Designing a minibinder against a plasmid stabilization protein

A tryptophan on one of the target's helices was the most distinctive residue of this site, with a second tryptophan, a tyrosine and several arginines nearby. The target was a plasmid stabilization protein from unclassified Acidobacteriota, or possibly one domain of it, and the binder was a helical protein of 92 residues. All structures and outcomes here were computed, and none was measured.

Target sequence: MNVSEPASLELTEAVRWYEERRPGWGSRLFDSVTDALTLIEAYSEIGSVRQGPFSARQFRVRGFPYVIVYRVRSDDIYVVAVAHTSRRPGYWSHRD

Starting binder sequence: MSAEERRAYRRRFFRRLEEMVREKMEEFRRIRRAAAGAGVSAAALNRLSDELLYDIGETLINNPETVEAMIELGMSEAEMRRAIYRRIRENL

Folding the sequences together gives this model.
């Protein structure tokens, strides 16, 4: 499983945002993301398929307003985004 | 923030919270209806419902608008959870 640089930055920024406001809440978000990634690695087809020029899937981060956007590639799973649900759908579509 | 401004902020936030709960509960009902239509057992429907309702409540407590409201209104996490889950129950 490979996490893209933009997705890694999104996660880091979200964790920082929560932690600054409520100590320990950034850790809760990080744990929920980690749980989601673990399930995706074990069951790569768990996420809902999005329509588009390439097969992207979404899987919800439980208890937080985020989704993991990922692609199943021939040799790995590629995490495209850690997306806040209020952002425009498909804003990440230009990412490799 | 003046007392008047704080009372106005409180009213606006809770109106917004009620909107968010309503939207989430509409989605909850759609998902539950689809599972029932697919022949999911009563026991499985209850488990799915419990998981979805818990996820909704925790997602709302962790929503940025809610996090900011707790700070601005001096509300504890427990107080805000009670307010959220009461509204969820009222929308069942």

The target's helices contributed Trp17, Tyr18, Arg21, Trp25 and Arg28, its strands Arg60 and His84, and its loops Arg22, Arg62, Gly63, Phe64 and Pro65. Each binder mutant was built on, and compared with, the baseline: the best design so far, initially the starting sequence.

The first mutant was Asn62Gln, in the binder's second helix. Asn62 lay against the target's Trp25 and Phe64 and hydrogen-bonded to the Gly63 backbone, while its own backbone bonded to Tyr18. The change was predicted to be very detrimental to binding. No reliable complex emerged. Glutamine keeps the amide but holds it one carbon farther out, which this version of the interface perhaps could not accommodate.

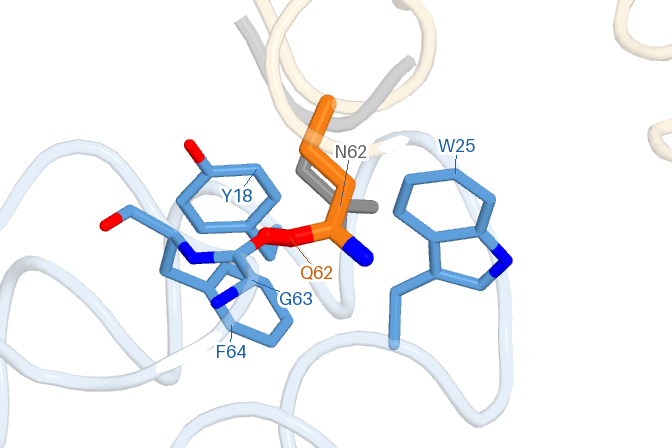
Asn62Gln, with the old side chain gray, the new one orange, and the target's Tyr18, Trp25, Gly63 and Phe64 blue. In every panel, a dashed line is a polar contact in that particular model; the text goes by what most predictions agree on, which may be fewer bonds.

Glu77Met, in the fourth helix, replaced a residue that touched the target's Trp25 and formed a salt bridge with Arg28. In the model it seemed to hurt binding badly, leaving the binder's position uncertain. Methionine can cover an aromatic ring but cannot pair with arginine, so the lost charge was a plausible cause.

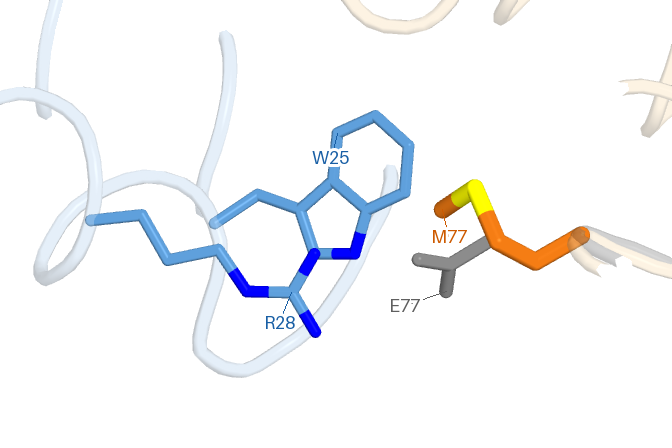
Glu77Met laid onto the earlier pose, near the target's Trp25 and Arg28.

Glu51Lys, Glu58His and Ile71Thr came together. The glutamates only grazed the target's Arg62 and Gly63, respectively, while Ile71 rested on Arg21. The mutant was expected to bind far worse and had no dependable pose. Making the binder more positive may have been costly against so many arginines, though no single change could be blamed.

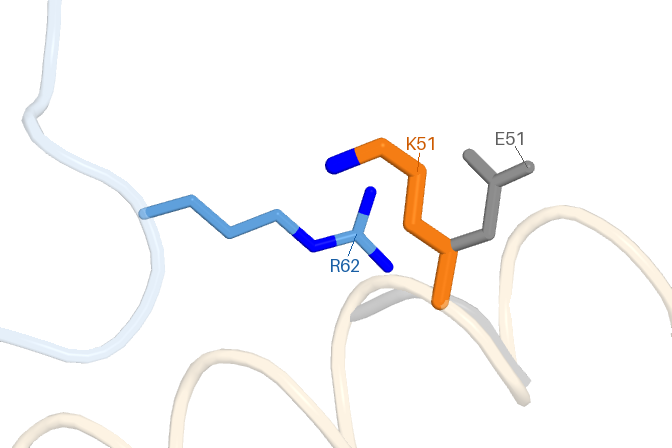
Glu51Lys laid onto the earlier pose, near the target's Arg62.

The next mutant combined Tyr54Lys, Met70His and Arg81Tyr. Tyr54 brushed the target's Arg62, Met70 lay against Arg22, and Arg81 sat near the like charge of Arg28. Predicted binding decreased sharply, and the complex could not be modelled with confidence. Any relief from removing Arg81 may have been outweighed by putting lysine near an arginine or losing the methionine's packing.

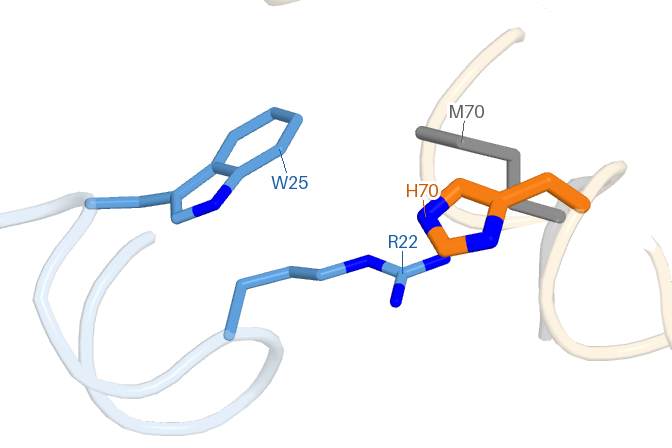
Met70His laid onto the earlier pose, near the target's Arg22 and Trp25.

Val67Tyr altered a third-helix residue nestled among the target's Trp17, Arg21 and Trp25. It was predicted to be strongly detrimental relative to the baseline. No trustworthy pose remained, probably because a space suited to valine had too little room for a phenol ring.

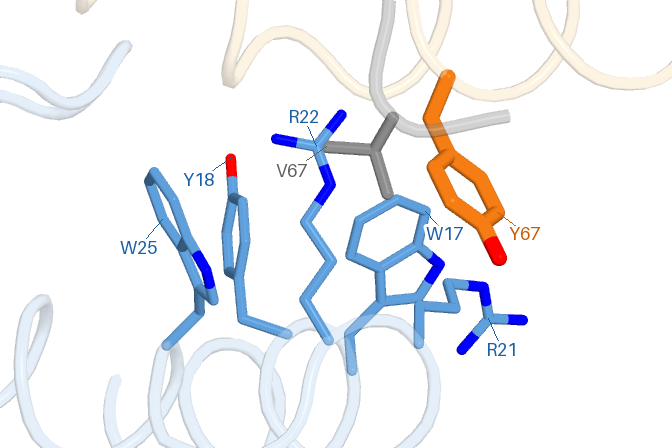
Val67Tyr among the target's Trp17, Tyr18, Arg21, Arg22 and Trp25.

Thr59Tyr changed a second-helix residue that rested on the target's Pro65. It seemed to matter little for predicted binding and was not kept. The tyrosine reached Phe64 as well as Pro65. The binder's Asp55 switched its salt bridge from Arg60 to Arg62, Glu58 settled against Gly63, and Glu68 met Trp17. There was apparently room for a ring, but the added contacts brought no net benefit.

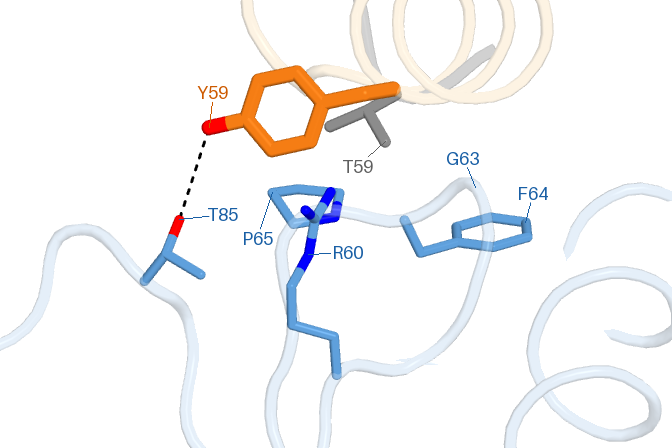
Thr59Tyr with the target's Arg60, Gly63, Phe64, Pro65 and Thr85.

Asn62Leu returned to the asparagine that touched the target's Trp25 and Phe64 and bonded to Tyr18 and Gly63. With this change, the binder was expected to bind much worse, and its placement became unreliable. Leucine is similar in size, but its side chain cannot hydrogen-bond, so it may have left the Gly63 backbone without a partner.

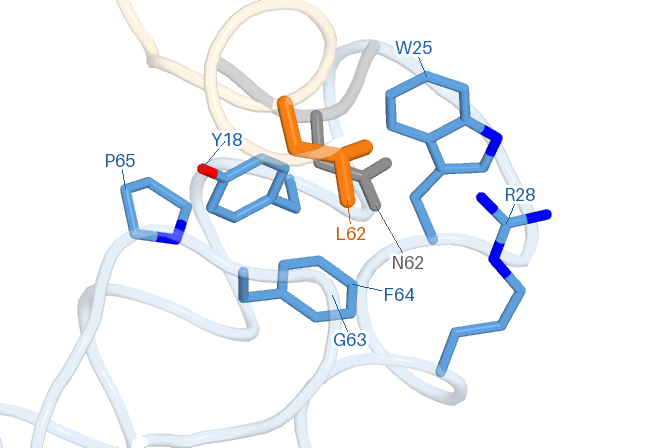
Asn62Leu with the target's Tyr18, Trp25, Arg28, Gly63, Phe64 and Pro65.

Glu77Asn put a shorter, neutral residue in place of the glutamate that met the target's Trp25 and Arg28. Computed binding fell steeply, with no well-defined complex. Since both methionine and asparagine fared poorly, this baseline probably needed the negative charge here.

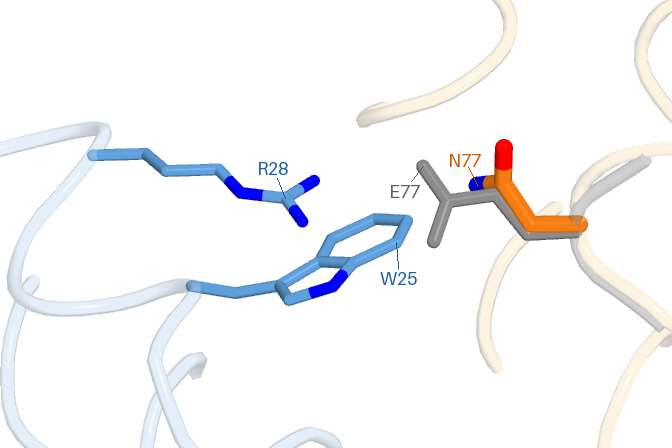
Glu77Asn laid onto the earlier pose, near the target's Trp25 and Arg28.

Ile71Gln replaced the third-helix isoleucine lying against the target's Arg21. It was predicted to be detrimental, though less severely than the earlier losses. The pose was again uncertain. Arginine has a hydrocarbon stem beneath its charged tip, which a nonpolar side chain may cover better than an amide does.

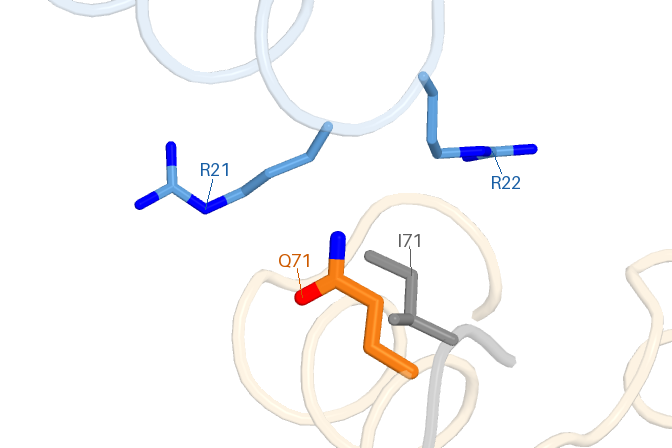
Ile71Gln beside the target's Arg21 and Arg22.

Asp55Gln changed a second-helix residue that formed a salt bridge with the target's Arg60 and a hydrogen bond to the Gly63 backbone. It seemed to hurt predicted binding greatly, and no credible pose was found. Glutamine is uncharged and longer, so it would forfeit the salt bridge and might also misplace the hydrogen bond.

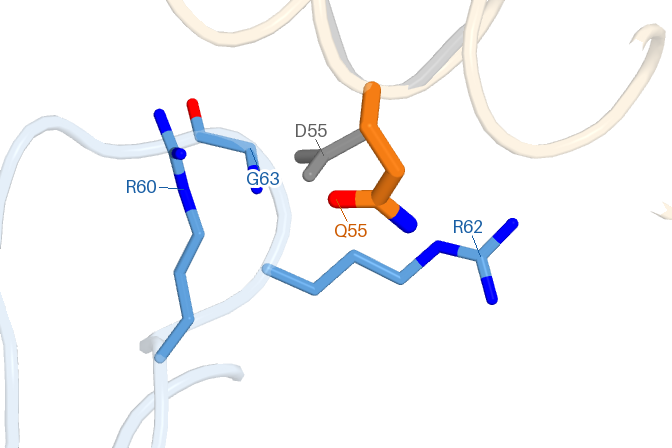
Asp55Gln laid onto the earlier pose, near the target's Arg60, Arg62 and Gly63.

Asp55Pro, Thr59Phe and Ile71Ala were then combined, altering the binder's contacts with Arg60 and Gly63, with Pro65, and with Arg21, respectively. The mutant was expected to bind far worse and had no settled placement. Proline removes the charge and tends to disrupt helices, while alanine offers little packing. Those were likelier culprits than phenylalanine, given that tyrosine had been tolerated at 59, but the effects were not separated.

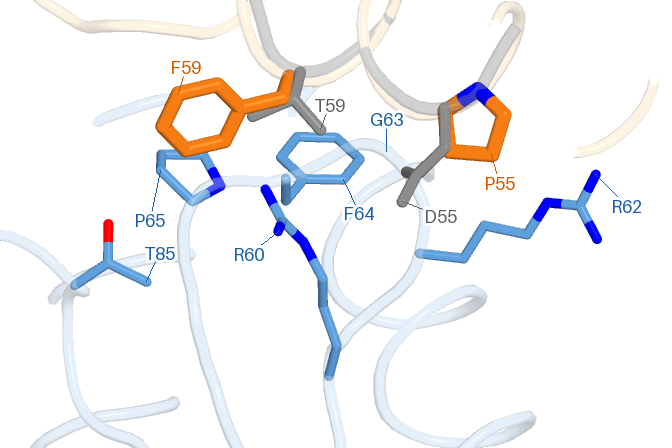
Asp55Pro and Thr59Phe laid onto the earlier pose, near the target's Arg60, Arg62, Gly63, Phe64, Pro65 and Thr85.

Met75Phe lay in the loop between the binder's third and fourth helices, where methionine only skimmed the target's Arg22. Predicted binding increased, and this mutant became the baseline. The Phe75 backbone hydrogen-bonded to Arg22. Elsewhere, the binder's Thr59 gained a hydrogen bond to Arg60 and Glu68 met Trp17, while Asn62 lost touch with Trp25. Since the ring itself made no evident target contact, it may have acted by adjusting the binder's shape.

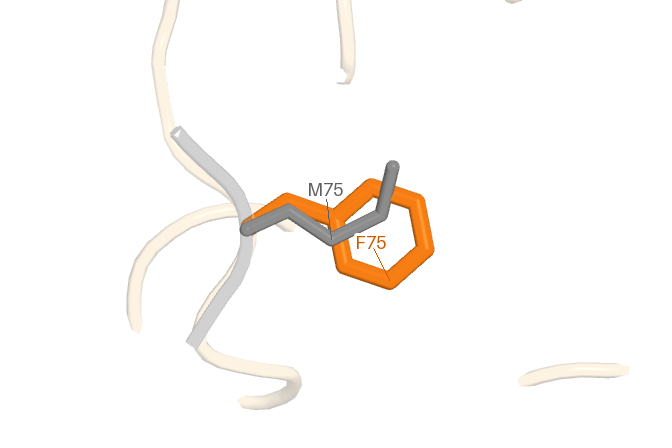
Met75Phe, with no target residue close enough to be drawn.

Tyr54Glu changed a second-helix tyrosine that now leaned on the target's Arg62. It was predicted to be beneficial and joined Phe75 in the baseline. Glu54 formed a salt bridge with Arg62, suggesting that this arginine was better matched by an opposite charge than by a ring.

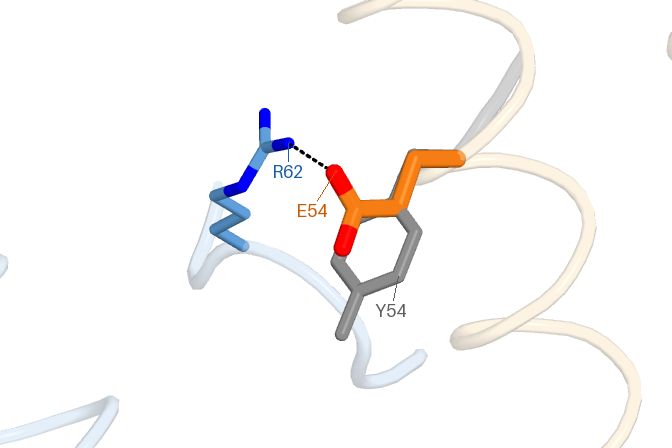
Tyr54Glu beside the target's Arg62.

Glu58Asp shortened a second-helix residue that now rested against the target's Gly63. It seemed to make little difference to computed binding and was not adopted. Aspartate kept both the contact and the charge, so the extra length was probably dispensable.

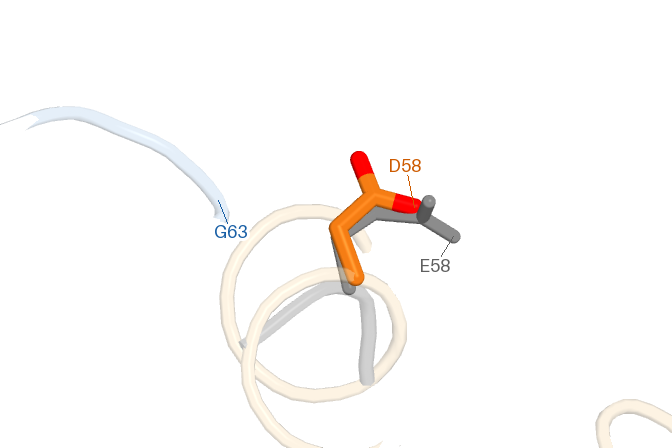
Glu58Asp beside the target's Gly63.

Glu58Ser, Pro64Val and Glu68Trp came as a set. In the baseline, Glu58 touched the target's Gly63, Pro64 lay against Trp17 and His84, and Glu68 touched Trp17 and paired with Arg21. The mutant was expected to bind much worse, and no reliable complex emerged. It lost acidic groups, gave up a rigid proline early in the third helix and added bulk, any of which could have contributed.

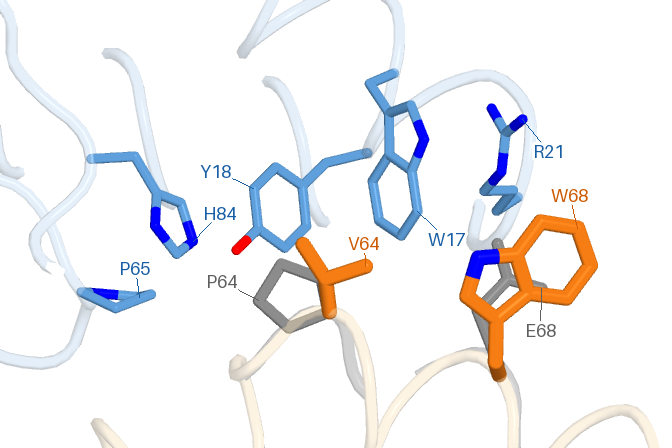
Pro64Val and Glu68Trp with the target's Trp17, Tyr18, Arg21, Pro65 and His84.

Another mutant joined Asp55Arg, Phe75Tyr and Glu77Tyr. Asp55 engaged the target's Arg60, Arg62 and Gly63, Phe75 had only a glancing contact with Arg22, and Glu77 met Trp25 and Arg28. Predicted binding dropped sharply, with no dependable pose. Removing either acid had already been costly, and arginine at 55 would face like charges, so those changes probably sufficed. The effect of Phe75Tyr remained unknown.

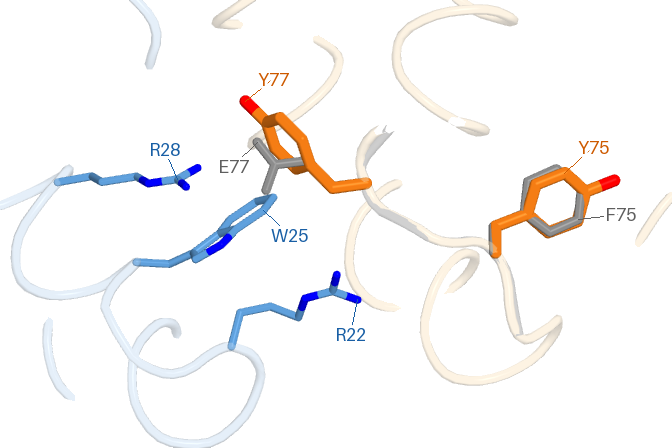
Glu77Tyr and Phe75Tyr laid onto the earlier pose, near the target's Arg22, Trp25 and Arg28.

Lys24Trp, Asn62Gln and Asn63His were made together. Lys24, in the first helix, had no consistent target contact. Asn62 touched the target's Phe64 and bonded to Tyr18 and Gly63, and Asn63, in the following loop, grazed Pro65. The combination was predicted to be beneficial and became the baseline. Trp24 lay against Arg60, and His63 against Pro65. Gln62 kept the asparagine's contacts, regained Trp25 and added a hydrogen bond to Arg28. The binder's Thr59 traded a backbone hydrogen bond with Gly63 for a bond to the Phe64 backbone, and Glu58 left Gly63. Asn62Gln alone had fared very poorly in the starting design, so its effect may have depended on its companions or on the changes already adopted. None of the three could take sole credit.

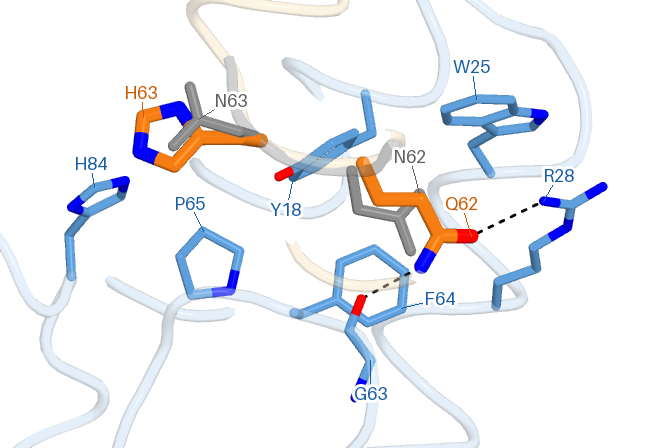
Asn62Gln and Asn63His with the target's Tyr18, Trp25, Arg28, Gly63, Phe64, Pro65 and His84.

That mutant was the best overall, carrying Lys24Trp, Tyr54Glu, Asn62Gln, Asn63His and Met75Phe. Its interface was modelled with confidence, and it was predicted to bind far better than the starting design.

Final binder sequence: MSAEERRAYRRRFFRRLEEMVREWMEEFRRIRRAAAGAGVSAAALNRLSDELLEDIGETLIQHPETVEAMIELGFSEAEMRRAIYRRIRENL

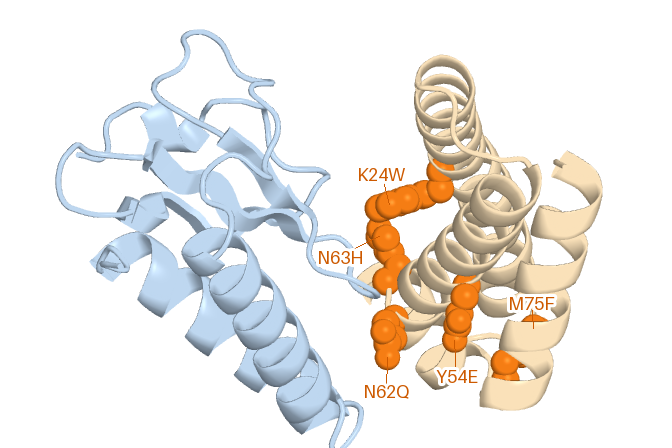
The final complex, with the target pale blue, the binder pale orange and the changed side chains as orange spheres.

Overall, the predictions favored acids facing the target's arginines: the binder's Asp55 at Arg60, Glu54 at Arg62, and Glu77 near Trp25 and Arg28, although that last salt bridge was absent from the final model. They also favored compact nonpolar residues against the target's helices, with Val67 among Trp17, Arg21 and Trp25, and Ile71 on Arg21. Pro64 and Met70 shared this face but were never changed alone.

Binder position 62 appeared to need an amide that could reach the Gly63 backbone, with glutamine favored only in the design that also carried Trp24 and His63. Phenylalanine was preferred to methionine at 75, while position 58 accepted either acid and 59 accepted threonine or tyrosine. The predictions argued against neutralizing 55 or 77, placing a large ring at 67, making 71 polar or stripping the amide from 62, and, less conclusively, against adding positive charge opposite the target's arginines.